# A nanobody on the helical face of an anti-sigma factor antagonist

The surface covered by this nanobody was a largely hydrophobic patch of helix, bordered by loops and acidic side chains, on an anti-sigma factor antagonist from Eubacteriales. All structures and outcomes here were computed, and none was checked by experiment.

Target sequence: MLELQTIVKGTDRMIELIGELDIATVDKFKTSVEEARQGATALILNMEKLSFVDSTGVGGLLNVIKSLKNDNIDVKIRNLSAEVYEVFDLLGLPMLLGREVFEQRE

Starting nanobody: EVQLVESGGGLVQPGGSLRLSCTASGMISDINVMGWYRQAPGNQRELAATITVFGVTNYADSVKGRFTISRDKNTVYLQMNSLKPEDTAVYYCHLVALVRRLPLADYWGQGTQVTVSS

Backbone model:
């Protein structure tokens, strides 16, 4: 199950991801991004409440982020849990997407 | 349970080549990393190469340009070219996987001996 909430502020968008990003929910995620990106110069994926991912969900995320970058939309992933970040790091996402996509922590 | 079956080790002359393979069987999640670690006599086990399900590779500096890791589903291969005596080690297959939910679990093969000697 995945719930998506979009907050619009000028040309900025924030999408809240709540629940699981997987084979059953990835199309819903892609649709929400496609709607939110219209008119956007920046898009934040807030993953504070993202509890689970599978490889299909991660694949969809990769495609979405690459598409956004190709359209010169500044994309950031924010508030990853340590558990989800460990999965992303294991899979090599910072190398694939560029570390600048992930907000830096000290 | 997950089992790792390795093959391809042996004795080879300097400058020669070997190809290692490892097949993972059992309940393996689609979120995993496979790879190879090696341990020479008197040394700590060290990373040689890894590959993710997305094809992202990582190599130790000591093997870059000479070793190539690849995978086909749950089988990982290590092509080892231009072998040197310092490559002599036991090579262990390694799998890190998300079994059900976090935390991640890791699994090791029994190891296969690679000896590079004239």
């Amino acid at each position: 199950m995945l719930e998506l909430q979009t907050i619009v502020k000028g040309t900025d968008r924030m999408i809240e991801l709540i629940g699981e990003l997987d084979i059953a929910t990835v199309d819903k995620f892609k649709t929400s991004v496609e709607e939110a990106r219209q008119g956007a110069t920046a898009l934040i994926l807030n993953m504070e409440k993202l509890s689970f991912v599978d490889s299909t969900g991660v694949g969809g995320l990769l495609n979405v982020i690459k598409s956004l970058k190709n359209d010169n939309i500044d994309v950031k992933i924010r508030n990853l849990s340590a558990e989800v970040y460990e999965v992303f790091d294991l899979l090599g996402l910072p190398m694939l997407l560029g570390r600048e996509v992930f907000e830096q922590r000290e | 349970e997950v089992q790792l079956v390795e093959s391809g080790g042996g004795l080879v002359q300097p400058g020669g080549s070997l190809r290692l393979s490892c097949t993972a069987s059992g309940m393996i999640s689609d979120i995993n990393v496979m790879g190879w670690y090696r341990q020479a006599p008197g040394n700590q086990r060290e990373l040689a190469a890894t590959i993710t399900v997305f094809g992202v590779t990582n190599y130790a500096d000591s093997v870059k340009g000479r070793f190539t890791i690849s995978r086909d589903k749950n089988t990982v291969y290590l092509q080892m070219n231009s072998l040197k005596p310092e490559d002599t080690a036991v090579y262990y297959c390694h799998l890190v996987a998300l079994v059900r939910r976090l935390p991640l679990a890791d699994y090791w093969g029994q190891g296969t001996q690679v000896t590079v000697s004239s």

Residues are numbered sequentially along each chain, not by an antibody scheme.

Target L91 lay at the centre of the starting interface, touched by binder I31 from CDR1 and by T52 and F54 from CDR2. The neighbouring target L90 met binder V33, V96 and L104, while binder V56 covered target G92 and L96. At the polar edge, binder D30 hydrogen-bonded to target S55, close to the like charge of target D54.

Every mutation below was in the binder, and each mutant was compared with the incumbent, the best design up to that point.

## The central patch and the CDR3 loop

F54D was predicted to be damaging. The binder's phenylalanine had rested against target S55, V58, L62 and L91, whereas the aspartate mutant could not be placed with confidence. A short, charged side chain probably could neither cover this greasy surface nor repay the cost of shedding its water.

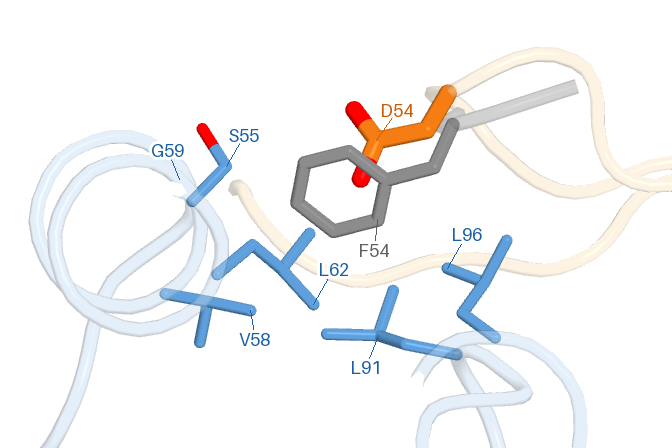
F54D laid onto the earlier pose near target S55, V58, L62 and L91, with the old side chain gray, the new one orange and target residues blue. These views use one predicted model apiece and draw its polar contacts as dashes; only those that persist from model to model count as bonds in the text.

With L102R, computed binding was essentially unchanged, and the starting design remained the incumbent. Neither leucine nor arginine made lasting contact with the target, which may explain why so different a side chain mattered so little.

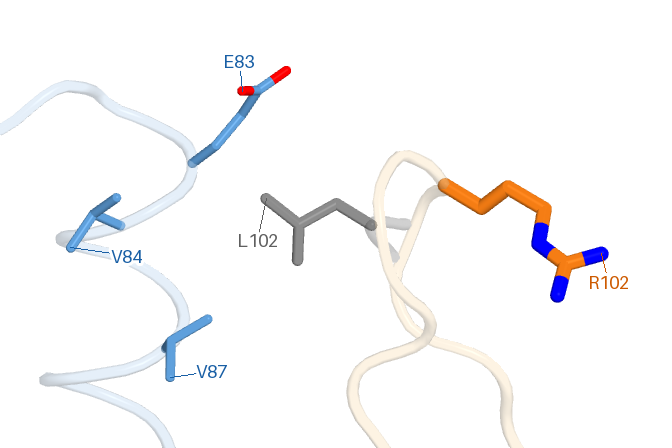
L102R with target E83, V84 and V87.

The pair I31F and V53G was predicted to diminish binding. Binder I31 had lain against target D54, S55, V87 and L91, and binder V53 had grazed L91, but the mutant had no reliable pose. The ring may have crowded the interface, or glycine may have loosened CDR2; the two effects could not be separated.

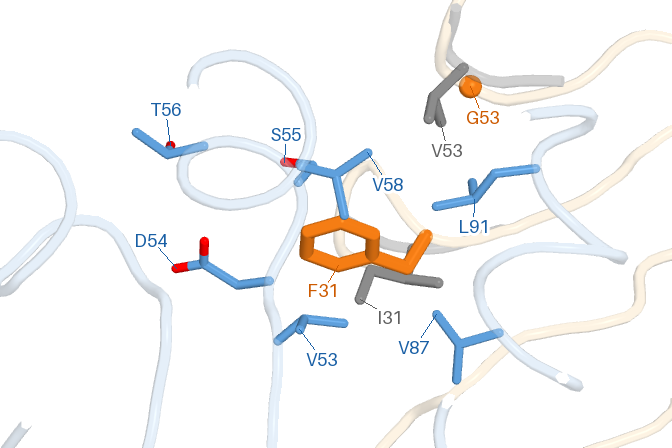
I31F and V53G laid onto the earlier pose near target D54, S55, V87 and L91.

Computed binding went down with R100L. The binder's arginine had only brushed target F52, yet with leucine the complex became uncertain. So faint a contact did not explain the loss, although a positive charge may have been useful near this acidic target.

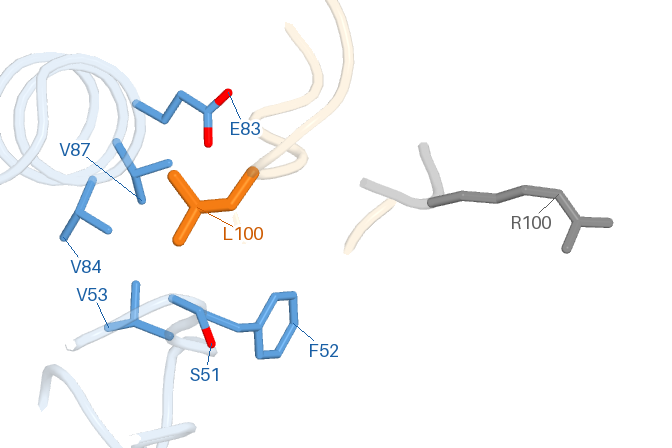
R100L laid onto the earlier pose near target F52, V53 and V87.

## Around target L90 and L91

Combining T52I with F54A was predicted to be damaging, and no dependable pose emerged. Binder T52 had both packed against target L91 and hydrogen-bonded to its backbone. Isoleucine lacks the hydroxyl for such a bond, and alanine lacks the ring with which binder F54 had reached target V58 and L62. Either loss could have been responsible.

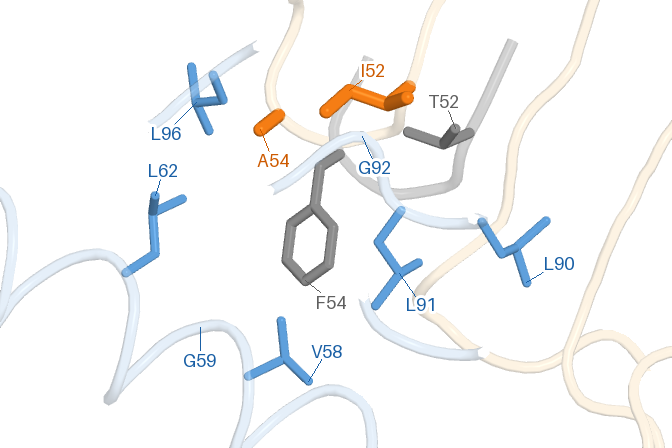
T52I and F54A with target V58, L62, L91 and G92.

I31M together with V96L was predicted to be tolerated, without displacing the incumbent. Methionine kept the contacts with target D54, S55 and L91 but not V87, and the new leucine only skimmed target L90. Binder V33 and L104 also lost their hold on L90, and L104 left target E86. The contacts did not explain why this thinner packing fared about as well.

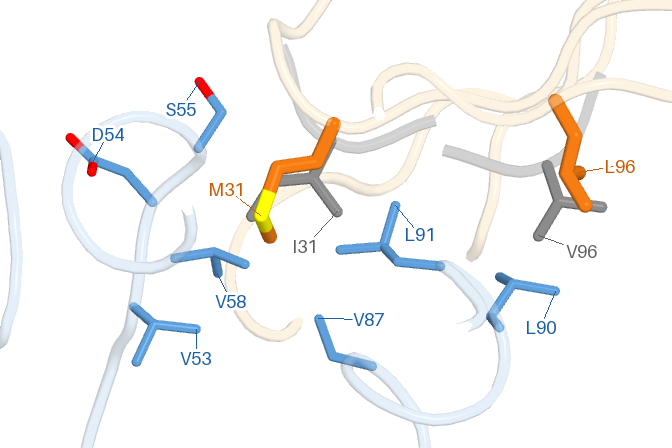
I31M and V96L with target D54, S55, V87, L90 and L91.

V96E lowered computed binding. Valine had packed against target L90, while the glutamate mutant found no convincing placement. A negative charge was plausibly unwelcome beside that leucine and near the acidic target E86.

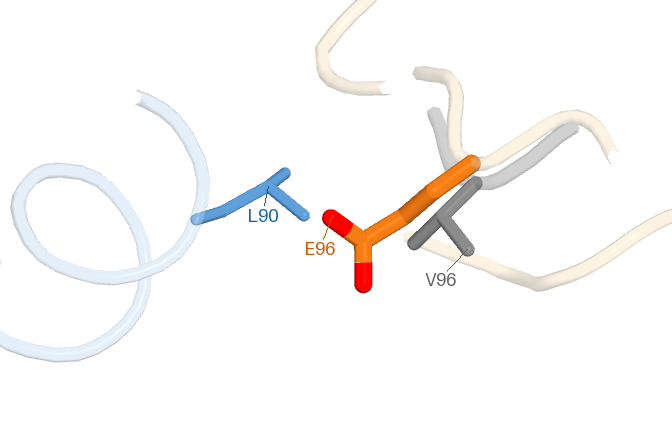
V96E laid onto the earlier pose beside target L90.

V53I was predicted to boost binding, and this mutant became the incumbent. Where valine had scarcely reached target L91, isoleucine packed against it, and binder F54 gained a contact with target G59. One extra carbon apparently helped CDR2 settle on the hydrophobic patch while preserving a branched side chain.

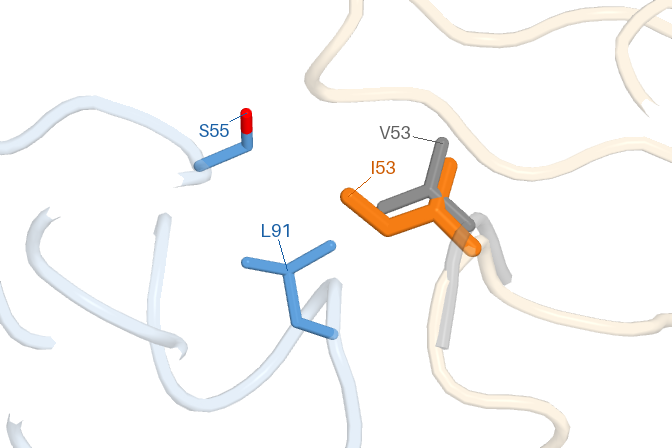
V53I with target S55 and L91.

V96I left computed binding about level and was not kept. Isoleucine lay against target L90 as valine had done, so here the extra carbon seemed to find nothing more to cover.

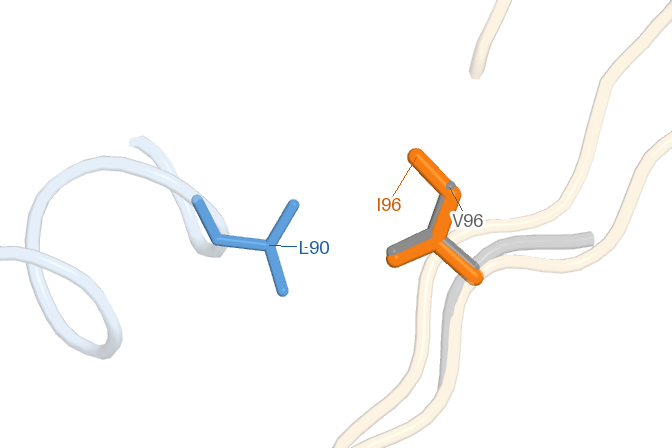
V96I beside target L90.

## CDR2 and the flanks of the interface

When T52A was paired with L104F, computed binding went down and the pose could no longer be trusted. Alanine removed the hydroxyl suited to the backbone of target L91, while phenylalanine put a rigid ring where binder L104 had packed on target L90. Neither mutation was tested alone.

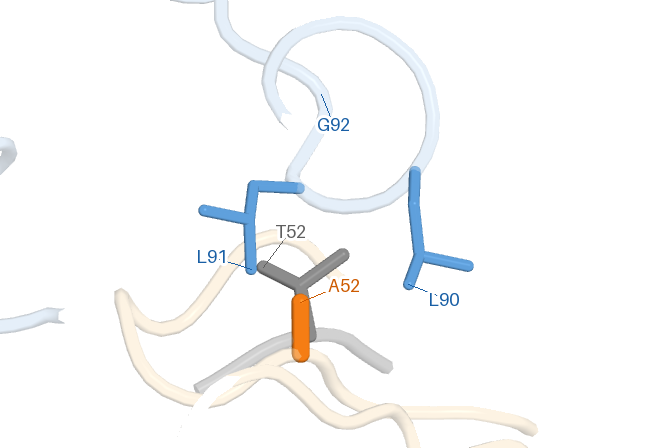
T52A with target L90, L91 and G92.

T52M with R101F was predicted to diminish binding sharply. Besides the threonine's hydrogen bond, the incumbent had a salt bridge from binder R101 to target E20, and that arginine also leaned on target F52. The nonpolar replacements could supply neither polar interaction, and no credible pose was found. All three replacements of binder T52 had thus accompanied a loss, which suggested a role for its hydroxyl, but each had come with a second mutation.

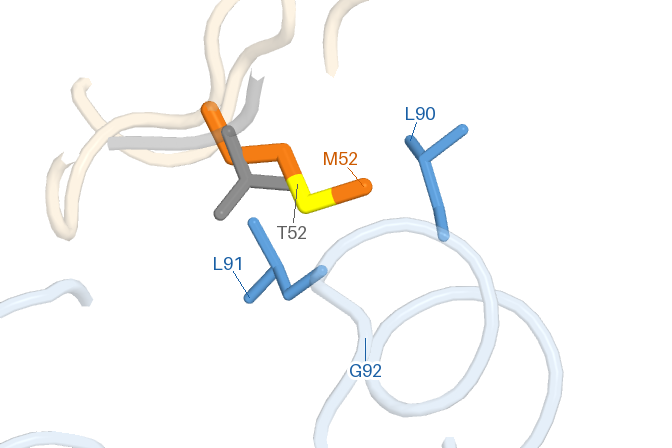
T52M with target L90, L91 and G92.

N58E was predicted to be tolerated, and the incumbent stood. This binder position had no persistent contact with the target before or after, so the added charge presumably stayed in solvent.

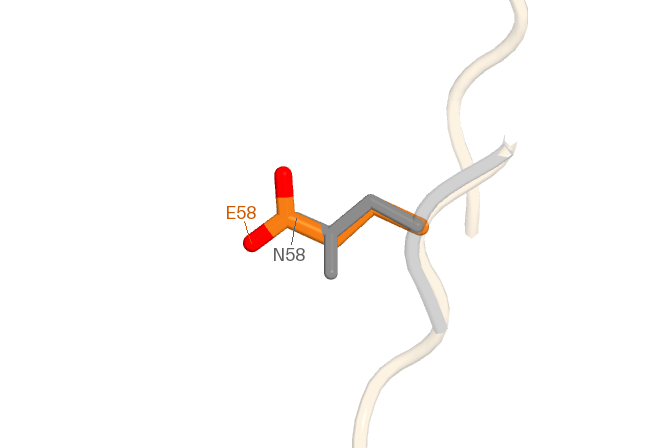
N58E, with no target residue close enough to be drawn.

## Where CDR1 and CDR3 meet the helix

V96R was predicted to be advantageous, and it joined V53I in the incumbent. Arginine packed against target L90, as valine had, so the contacts alone did not account for the gain. Its long hydrocarbon stem could have served the leucine while its positive tip suited the acidic surroundings, consistent with the earlier result for glutamate.

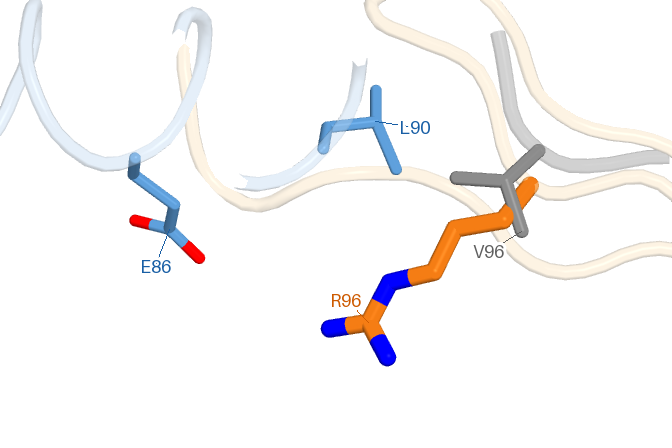
V96R with target E86 and L90.

Computed binding went up greatly with N32L and the reversion R96V, giving a new incumbent. Binder N32 had hardly touched target L91, but leucine packed against it, while the restored valine only grazed target L90. In CDR3, binder L98 gained contacts with target F52 and D54, and R100 gained a salt bridge to target D22. Meanwhile binder I31 left target V87 and L91, and I53 also left L91.

This mutant differed from the earlier V53I incumbent only by N32L, so the advance over that design belonged to the leucine. Putting a hydrophobic side chain in place of an amide at target L91 seems to have reseated the loops, bringing CDR3 closer to the acidic edge.

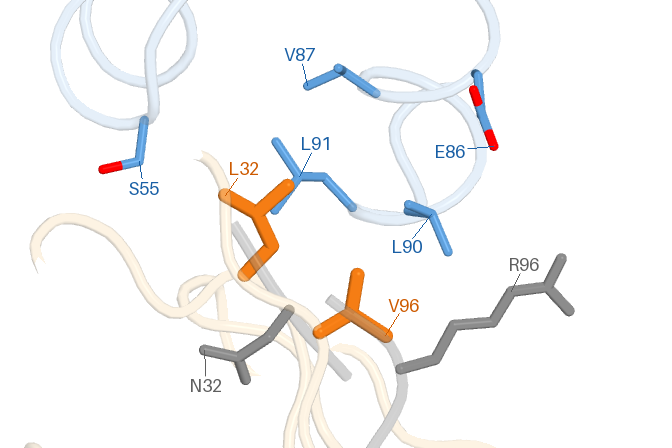
N32L and R96V with target S55, E86, V87, L90 and L91.

Introduced again on this background, V96R was predicted to diminish binding, so valine stayed. The loss came even though arginine packed more fully against target L90 and formed a salt bridge with target E86. Those contacts did not explain it; perhaps the longer side chain fitted poorly with the loop arrangement around binder L32. The same mutation had opposite predicted effects in two closely related designs.

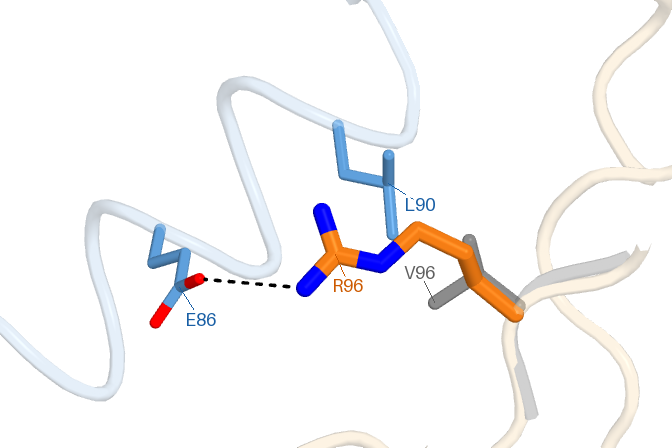
V96R in the design carrying N32L, with target E86 and L90.

## The loops around target F52

L98Q was predicted to be damaging. Leucine had packed against target F52 and D54, whereas glutamine kept only F52 of the two and added a hydrogen bond to the backbone of target V53. Binder R100 lost its salt bridges to target E20 and D22, along with its packing on F52. The new hydrogen bond apparently could not offset this disturbance of the loop.

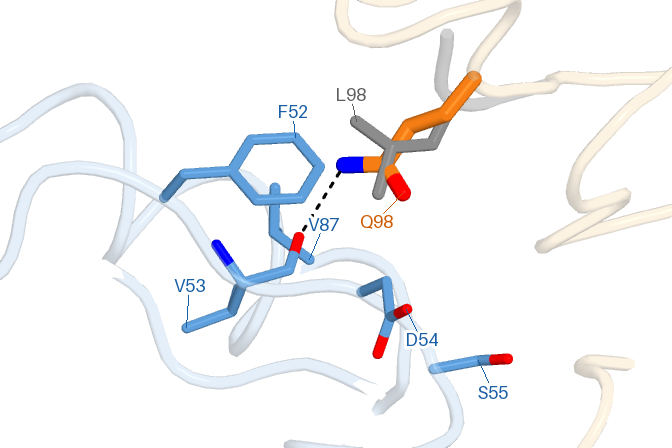
L98Q with target F52, V53 and D54.

Computed binding also fell with L98F. The ring touched target F52 but not D54, and binder R100 again lost E20, D22 and F52. Binder R101 picked up a salt bridge to D22 and packing on F52, without rescuing the mutant. Since a polar and an aromatic replacement both cost the same R100 contacts, leucine's shape probably helped hold that arginine in place.

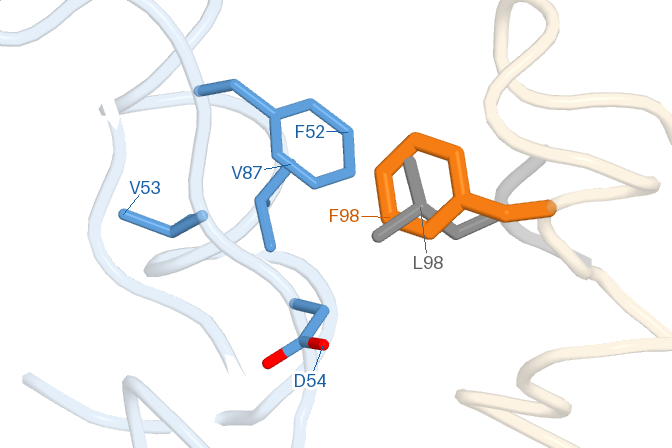
L98F with target F52, V53, D54 and V87.

## The complete interface

The best design overall carried just N32L and V53I. Its predicted binding was far better than that of the start, and its interface was modelled with confidence.

Final nanobody: EVQLVESGGGLVQPGGSLRLSCTASGMISDILVMGWYRQAPGNQRELAATITIFGVTNYADSVKGRFTISRDKNTVYLQMNSLKPEDTAVYYCHLVALVRRLPLADYWGQGTQVTVSS

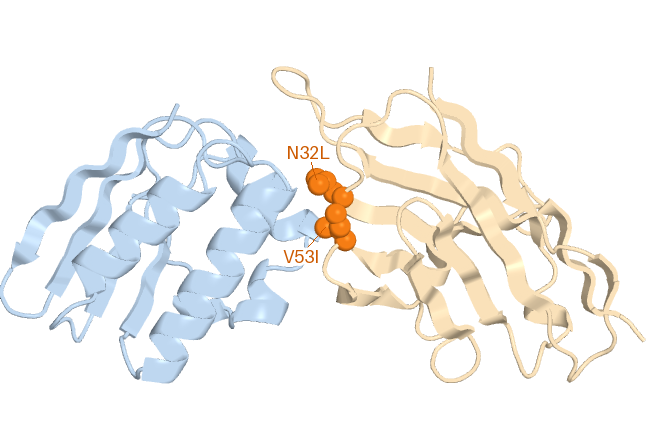
The whole final complex, with the target pale blue, the binder pale orange and the side chains that differ from the start as orange spheres.

The predictions favored hydrophobic cover for the target's helices. Binder L32 packed on target L91, the ring of F54 spanned target V58, G59, L62 and L91, and V56 covered target G92 and L96. Binder V33 and L104 attended to target L90. Isoleucine was preferred at binder position 53, where it finally rested on target S55. Polar groups had specific partners, with binder T52 bonding to the backbone of target L91 and D30 to target S55.

At the loop edge, the predictions favored leucine at binder position 98, against target F52 and D54, followed by two arginines: R100 for target E20 and D22, and R101 for E20. Binder positions 58 and 102 accepted the charges tried there without benefit.

The changes to avoid, on this computed evidence, were acidic side chains at binder positions 54 and 96, loss of R100, replacement of L98 by glutamine or phenylalanine and, less certainly, loss of T52 or R101. Once L32 was present, the predictions favored a small valine over arginine at binder position 96, despite the salt bridge that arginine offered.